Biochemist: A phenylalanine on one helix, beside a short strand, marks this site on a bacterial response regulatory domain-containing protein. The binder is a nanobody, and both chains are numbered sequentially, without an antibody scheme.

Target: MYRILIVDDNFENRQLLAEILREIAECDFAANGLEAVNAYNLSIKKNPYNLILLDIEMPGINGLEILKKIRESEKTAGIRLGEGVPIIIVTAYEKRFLEAFNYGCDDYVLKPIDPDILVKKIEQKMRI

Starting nanobody: QVQLVESGGGSVQAGGSLRLSCAASGYTFRIKMMGWFRQAPGKEREGVAALSTGSGTTYYADSVKGRFTVSLDNAKNTVYLQMNSLKPEDTALYYCAALASVYRGGNWGGYALYWGQGTQVTVSA

The two are predicted to dock like this:
């Protein structure tokens, strides 16, 4: 069972994603940027997440800034470039995909969620 | 499924030009965005240029703005990258990517990113 962090401000979206993933992952949730960064920082010391699902459309904070902060935390922790936690952007917002990769995401899918596509992309990032 | 095939890579001296092409093919699909990414040895993949297939709006990384032009032939589902005033720093494997939906099992799938295999661009001093 993988450990996956789901970052989305919408309760129904978080529950949908957790249901899609129930056979492959134990999911933790973050409803905002502060929760996401805190959960990530706690995880890297003891029980790291295998992957993060991140919505970049959340009120009050730019989700690309969350991505940037996670990558900065990895650098501070001595994690080498390209060896950080896999991050897949899951969003309704297609216009940011170029920028999302430049901030350090590893993949990008649009809402509404297609379960088979999402699981396939997660498995590709896990390799093993 | 959507398959992306890049072409037009090669070797050129600094100051030269190359034009990359990326053709999307497959059974019944639709594309919202197409773009170009590149990865130099030992570096992370970075976004270069992208285009909305509906509005025609273009997006560029600051490092290539004014030198590179992305364009689209909607009828052929082909995106182009015109690269002018090439520099040694532009040396990389260039990938095409598309945000696409595929018709399968009587329904349109969700939009997801599909990648080509890449075409090499080498710029010598």
């Amino acid at each position: 069972m993988y450990r996956i962090l789901i970052v989305d401000d919408n309760f129904e979206n978080r529950q949908l994603l957790a249901e899609i993933l129930r056979e492959i992952a134990e999911c933790d949730f973050a409803a905002n940027g502060l929760e996401a960064v805190n959960a990530y920082n706690l995880s890297i010391k003891k029980n790291p997440y295998n992957l993060i699902l991140l919505d970049i459309e959340m009120p009050g904070i730019n989700g690309l800034e969350i991505l940037k902060k996670i990558r900065e935390s990895e650098k501070t922790a001595g994690i080498r470039l390209g060896e950080g936690v896999p991050i897949i952007i899951v969003t309704a917002y297609e216009k940011r995909f170029l920028e999302a990769f430049n901030y350090g995401c590893d993949d990008y899918v649009l809402k509404p969620i297609d379960p088979d596509i999402l699981v396939k992309k997660i498995e590709q990032k896990m390799r093993i | 499924q959507v398959q992306l095939v890049e072409s037009g890579g090669g070797s050129v001296q600094a100051g030269g030009s190359l034009r990359l092409s990326c053709a999307a093919s497959g059974y019944t699909f639709r594309i919202k965005m197409m773009g170009w990414f590149r990865q130099a040895p030992g570096k992370e993949r970075e976004g270069v240029a992208a285009l909305s297939t509906g509005s025609g709006t273009t997006y560029y990384a600051d490092s290539v703005k004014g030198r590179f032009t992305v364009s689209l032939d909607n009828a052929k589902n082909t995106v182009y990258l015109q690269m002018n005033s090439l520099k040694p720093e532009d040396t990389a494997l260039y990938y095409c990517a598309a945000l696409a939906s595929v018709y399968r099992g009587g329904n349109w799938g969700g939009y997801a990113l599909y990648w080509g295999q890449g075409t090499q661009v080498t710029v010598s001093a």

Structural biologist: That is target F97, contacted by binder M33, F37, A50, L99 and L113, while CDR3 hydrogen-bonds to the strand at target Y108 and L110. Every structure here, and every gain, loss or tie, is a computational estimate rather than a measurement.

Biochemist: The first round changes the binder by G35T, Y59S, Y111W and A112E. G35 grazes target F97, and Y59 target K95 and L98; Y111 pairs backbones with target L110, and A112 meets target I117. Is the predicted effect enhancing, neutral or detrimental?

Structural biologist: Detrimental. No reliable pose emerges, so the cause is unclear, though glutamate seems ill suited to a hydrophobic neighbor. The start remains the running best.

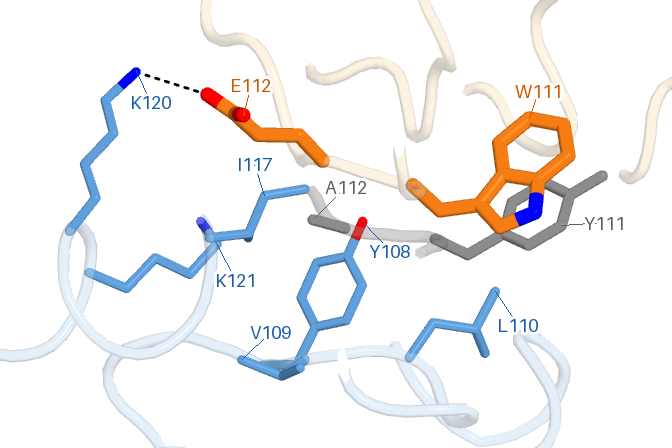
A112E and Y111W near target L110, I117 and K121, with old side chains gray, new ones orange and target residues blue. Throughout, dashed lines are the polar contacts of just the one model drawn; the text counts only contacts that most of the models share.

Biochemist: Next are A50M and L99Y. A50 touches target F97 and L98; L99 lies against target E94, F97 and Y108. Is predicted binding stronger or weaker?

Structural biologist: Much weaker, with no dependable pose. Both side chains grow, perhaps crowding target F97.

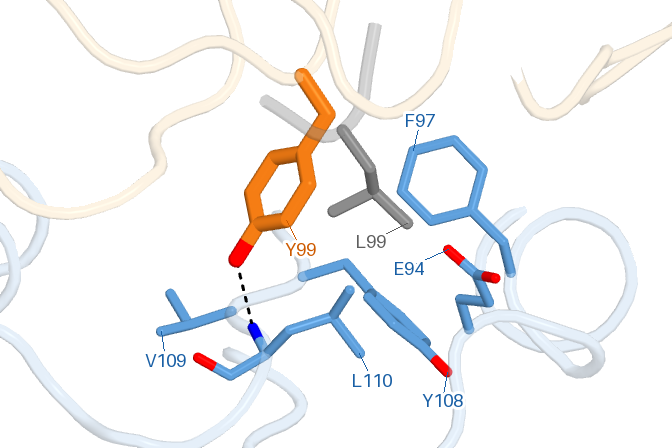
L99Y near target E94, F97 and Y108.

Biochemist: Take K32L, G54N, W108Y and A112V. K32 meets target E94 and A112 target I117; binder G54 and W108 have no steady partner. Would this be expected to beat the running best?

Structural biologist: Probably not; it would fall short. Its placement is uncertain, though losing a positive charge beside target E94 may contribute.

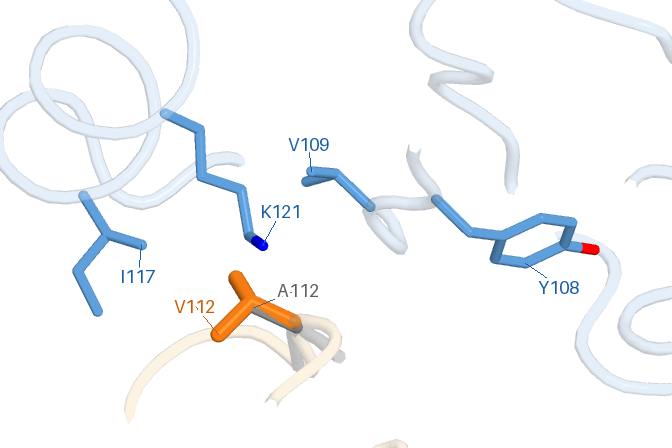
A112V near target V109, I117 and K121.

Biochemist: Now A50V, L99Y, Y111W and L113F. A50 and L99 flank target F97, and Y111 lies along target L110. L113 contacts target F97 and F101 and hydrogen-bonds through its backbone to target Y108 and K121. Which way would predicted binding move?

Structural biologist: Sharply downward, without a credible pose. Every replacement is bulkier, which may overfill the interface.

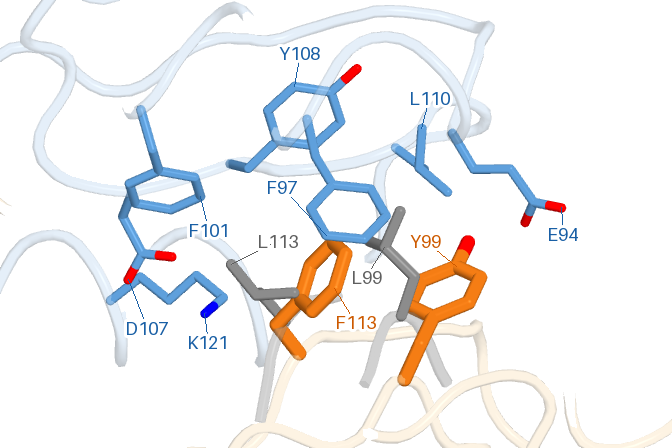
L113F and L99Y near target F97, F101 and Y108.

Biochemist: L113A alone trims that leucine beside target F97 and F101. Is predicted affinity enhanced?

Structural biologist: Yes, enhanced, making this the running best. A113 gives up target F101 but keeps F97 and the backbone bonds. Binder R45 now reaches target F101 and binder A97 reaches target F97, which A50 leaves. The smaller side chain probably lets its neighbors settle closer.

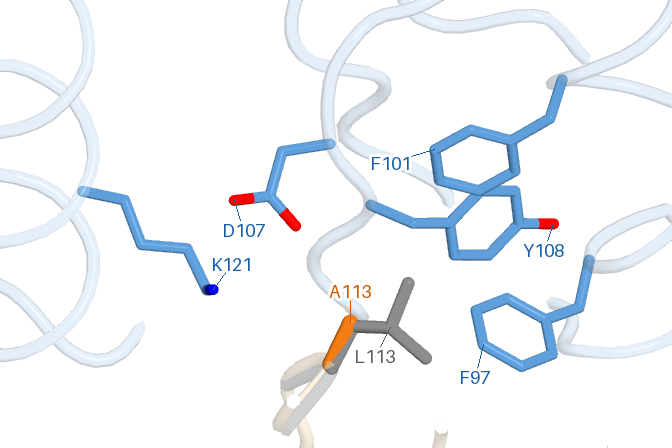
L113A near target F97, F101, Y108 and K121.

Biochemist: How would you classify the predicted effect of S52H with Y111F? S52, in CDR2, has no steady contact; Y111 rests on target L110.

Structural biologist: Strongly detrimental. With no trustworthy pose, the contacts offer no explanation.

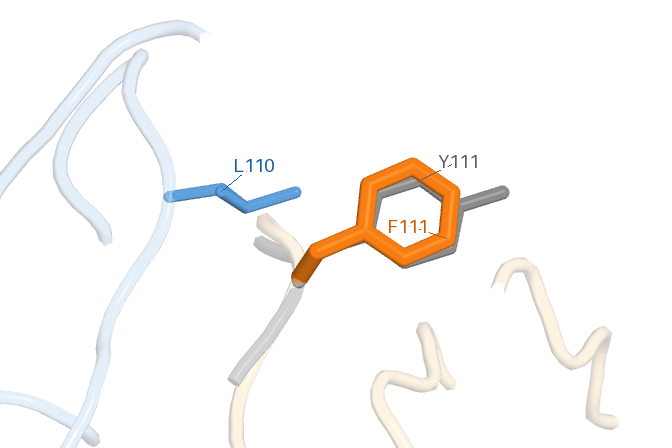
Y111F beside target L110, with the variant laid onto the earlier design's pose.

Biochemist: Consider A50S, T53V, S55D and Y111F. A50 touches target L98 and Y111 target L110; T53 and S55 lack steady partners. Stronger or weaker in the model?

Structural biologist: Stronger, and all are carried forward. D55 forms a salt bridge with target K95, S50 and F111 preserve the old contacts, and V53 stays free. Binder M33 gains target K95, and L99 gains target L110. The charge pair is a plausible cause, though it isn't isolated.

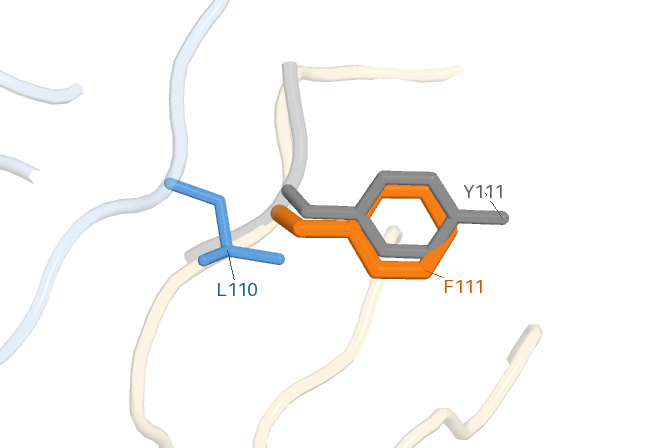
Y111F beside target L110.

Biochemist: Then K32Y and T57Y. K32 now forms a salt bridge with target E94, and T57 skims target K95. Would the pair be expected to beat the running best?

Structural biologist: Probably not; it would fall far short. Y32 touches target E94 and L110 but cannot pair charges, and Y57 finds no steady partner. Binder G110 loses its bond to target D114, and A112 its contact with target K121. Ring packing seems a poor substitute for the salt bridge.

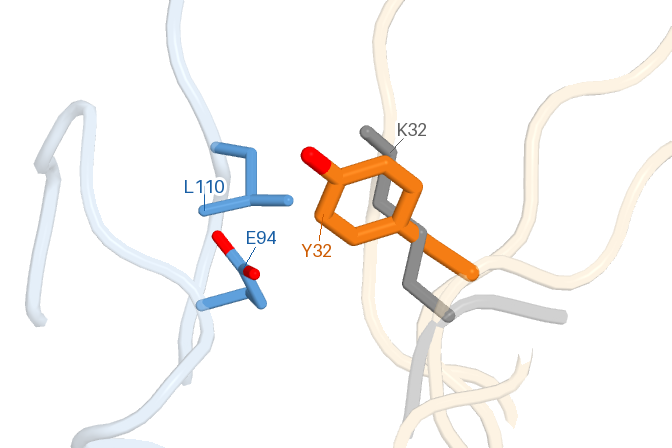
K32Y near target E94 and L110.

Biochemist: Binder W108, in CDR3, has no lasting target contact. Where would W108Y alone move predicted binding?

Structural biologist: Downward. The tyrosine makes none either, so contacts don't explain it; tryptophan may support the loop's shape.

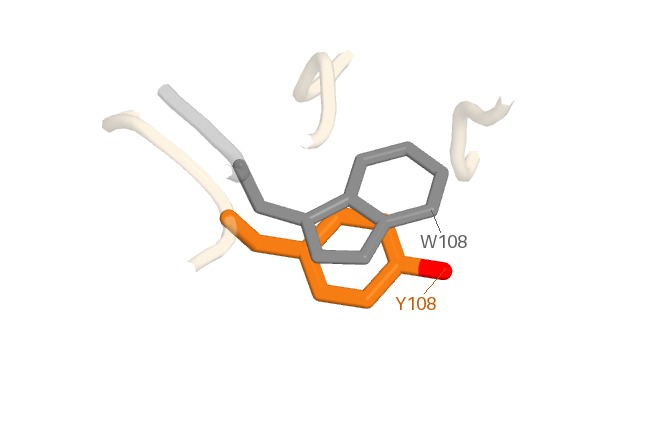
Binder W108Y, with no target residue close enough to be drawn.

Biochemist: K32N and A112Y replace the lysine paired with target E94 and the alanine against target K121. Is modelled affinity enhanced?

Structural biologist: No, greatly diminished. Y112 reaches target V109, I117 and K121 and hydrogen-bonds to the backbone of target D114, but N32 merely touches target E94. Binder M33, L99 and G110 lose hold of target K95, E94 and D114, respectively. The ring's additions apparently cannot offset those losses.

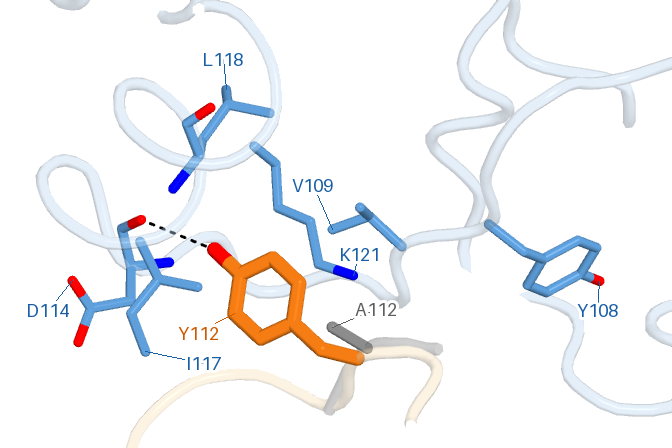
A112Y near target V109, D114, I117 and K121.

Biochemist: Classify the predicted effect of D55Y, L99D, G110L and A113Y. D55 pairs with target K95, G110 bonds to target D114, and L99 and A113 adjoin target F97.

Structural biologist: Strongly detrimental, with no reliable placement. Likely liabilities include the lost salt bridge, a carboxylate among hydrophobic residues, and bulk where trimming helped.

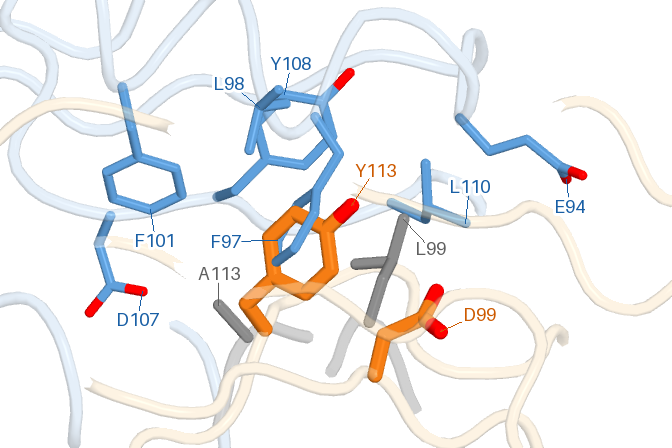
A113Y and L99D near target F97, F101 and Y108, with the variant laid onto the earlier design's pose.

Biochemist: Next come S52D, G105R, F111Y and A113L. S52 brushes target E94 and K95, G105 has no steady partner, and F111 and A113 pair backbones with target L110 and Y108. Stronger or weaker, as predicted?

Structural biologist: Weaker. D52 bridges to target K95 but sits near the like-charged target E94. R105 stays free and Y111 keeps its contacts. L113 regains target F101 while losing the backbone bond to target Y108. Repulsion and poorer strand pairing could both contribute.

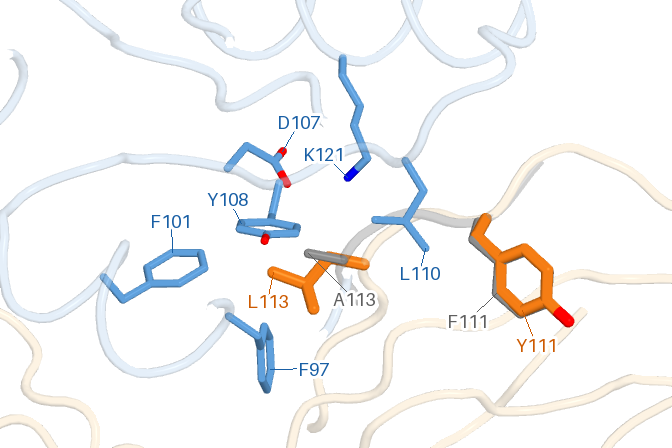
A113L and F111Y near target F97, F101, Y108 and L110.

Biochemist: Would S50A, D55S, L99F and F111D be expected to beat the running best? S50 touches target L98, D55 pairs with target K95, and L99 and F111 share target L110.

Structural biologist: Probably not; it would fall well short, and its pose is unresolved. Removing the salt bridge and putting charge against a leucine are both suspects.

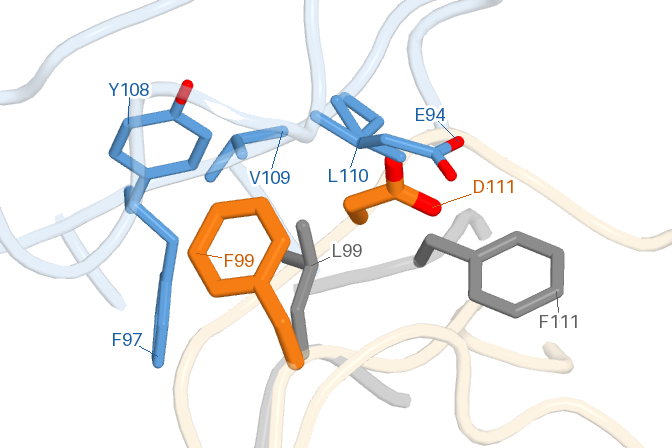
L99F and F111D near target F97, Y108 and L110, with the variant laid onto the earlier design's pose.

Biochemist: Now binder Y59L, A97H, A98S and Y114F. Y59 lies on target L98 and A97 on target F97; A98 grazes that same ring, and Y114 grazes target I117. Which direction does the prediction take?

Structural biologist: Steeply downward, with no convincing pose. Histidine might crowd target F97, but no change can be singled out.

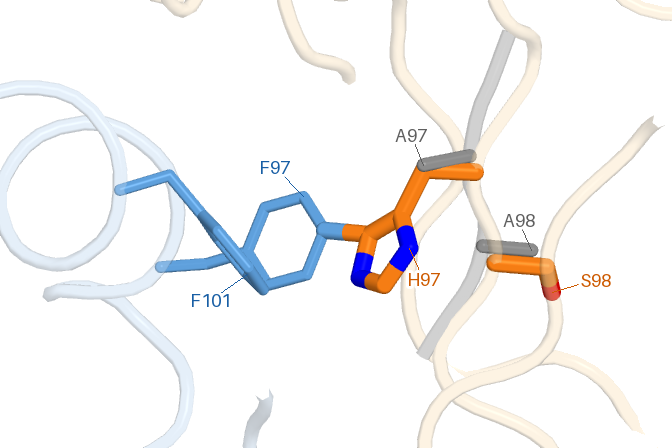
Binder A97H and A98S near target F97 and F101.

Biochemist: Take F29I and S52H. F29, in CDR1, has no steady contact, and S52 only just reaches target E94 and K95. Is computed affinity enhanced?

Structural biologist: Yes, enhanced; both enter the running best. H52 lies against target E94 and K95 and hydrogen-bonds to the glutamate, while A113 gains target F101. I29 stays free, though it could act indirectly. S52H and Y111F fared badly together earlier yet coexist here, so the surrounding sequence seems to matter.

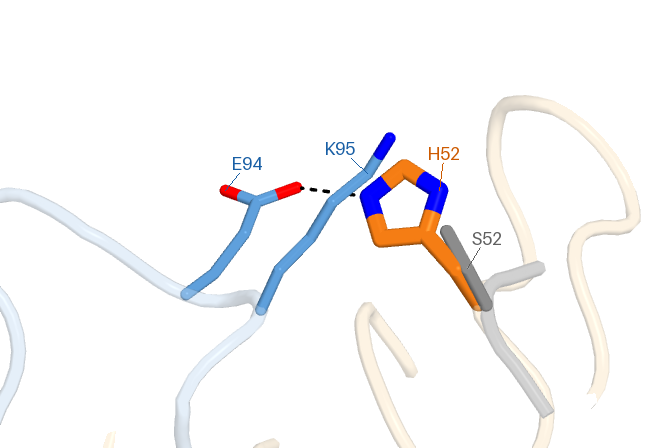
S52H near target E94 and K95.

Biochemist: How do D55T and binder A98D classify in the predictions? D55 pairs with target K95, and A98 skims target F97.

Structural biologist: Strongly detrimental, without a dependable pose. Threonine cannot form the salt bridge, and aspartate may be unwelcome beside an aromatic ring.

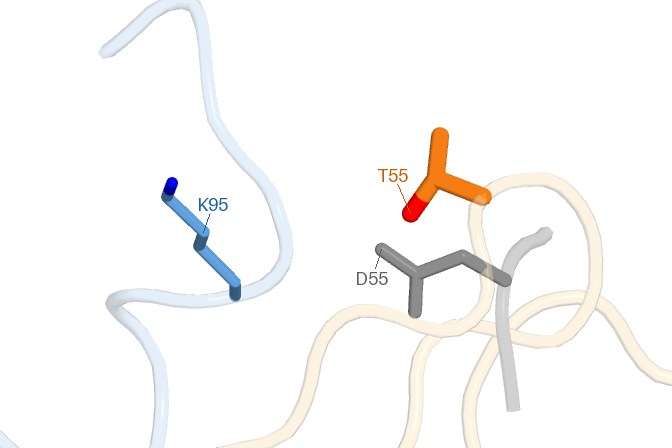
D55T near target K95.

Biochemist: D55E and A98I alter those same binder positions, by target K95 and F97. Is predicted binding stronger or weaker?

Structural biologist: Much weaker. The pose shifts, E55 hardly reaches target K95, I98 grazes target F101, and H52 loses its packing against target E94. Keeping the charge isn't sufficient here; either the longer acid or the bulkier isoleucine could upset the fit.

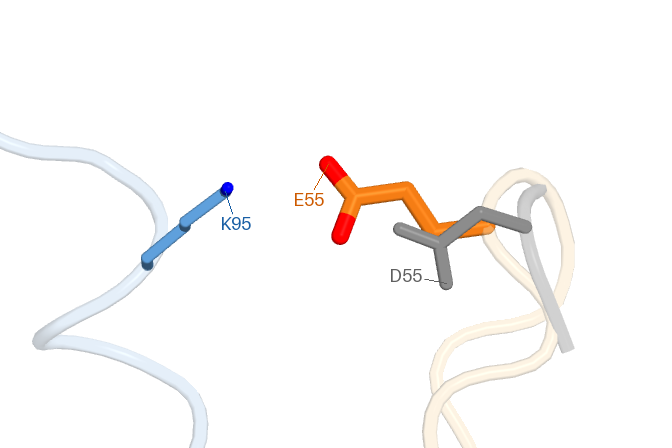
D55E near target K95, with the old binder laid onto the new pose.

Biochemist: Consider L99Q and A113L. L99 touches target E94, F97, Y108 and L110; A113 touches target F97, F101 and Y108. Would this be expected to beat the running best?

Structural biologist: Probably not; it would fall far short. Q99 hydrogen-bonds to the backbone of target Y108 but keeps only target L110 for packing. L113 again lacks the backbone bond to target Y108, and binder G110 and F111 lose theirs to target D114 and L110. CDR3 appears to loosen from the strand.

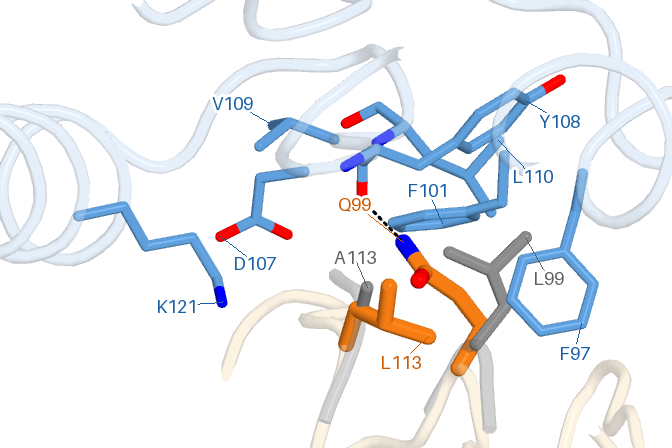
A113L and L99Q near target F97, F101, Y108 and L110.

Biochemist: Which design comes out best overall?

Structural biologist: The one carrying F29I, A50S, S52H, T53V, S55D, Y111F and L113A. It has a confidently modelled interface and is predicted to bind far better than the start.

Its sequence: QVQLVESGGGSVQAGGSLRLSCAASGYTIRIKMMGWFRQAPGKEREGVASLHVGDGTTYYADSVKGRFTVSLDNAKNTVYLQMNSLKPEDTALYYCAALASVYRGGNWGGFAAYWGQGTQVTVSA

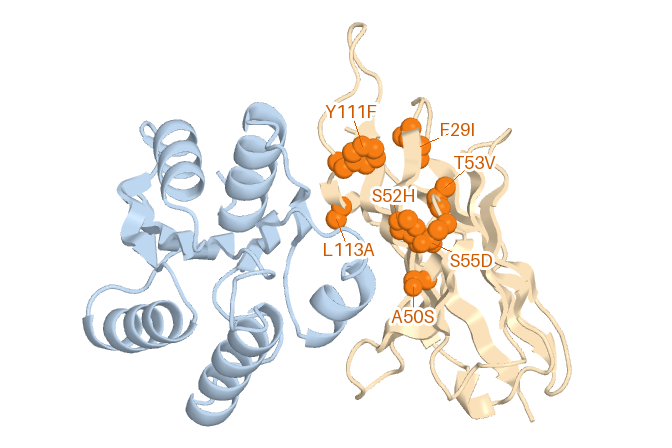
The whole final complex, with the target pale blue, the binder pale orange and side chains that differ from the start as orange spheres.

Biochemist: So what does this target want from a binder?

Structural biologist: The predictions favor a snug hydrophobic fit around target F97, L98 and F101, using binder M33, F37, Y59, L99 and W115, with small residues at binder 50, 97 and 113. They favor CDR3 backbone pairing with target Y108 and L110, supported by phenylalanine at binder 111 and alanines at 112 and 113. Target E94 and K95 suit complementary partners: binder K32, H52 and D55.

They disfavor extra bulk near target F97, acids against hydrophobic residues, losing either salt bridge, and replacing binder L99 or W108. Only L113A and W108Y appear alone, so the other preferences are inferred from combined changes.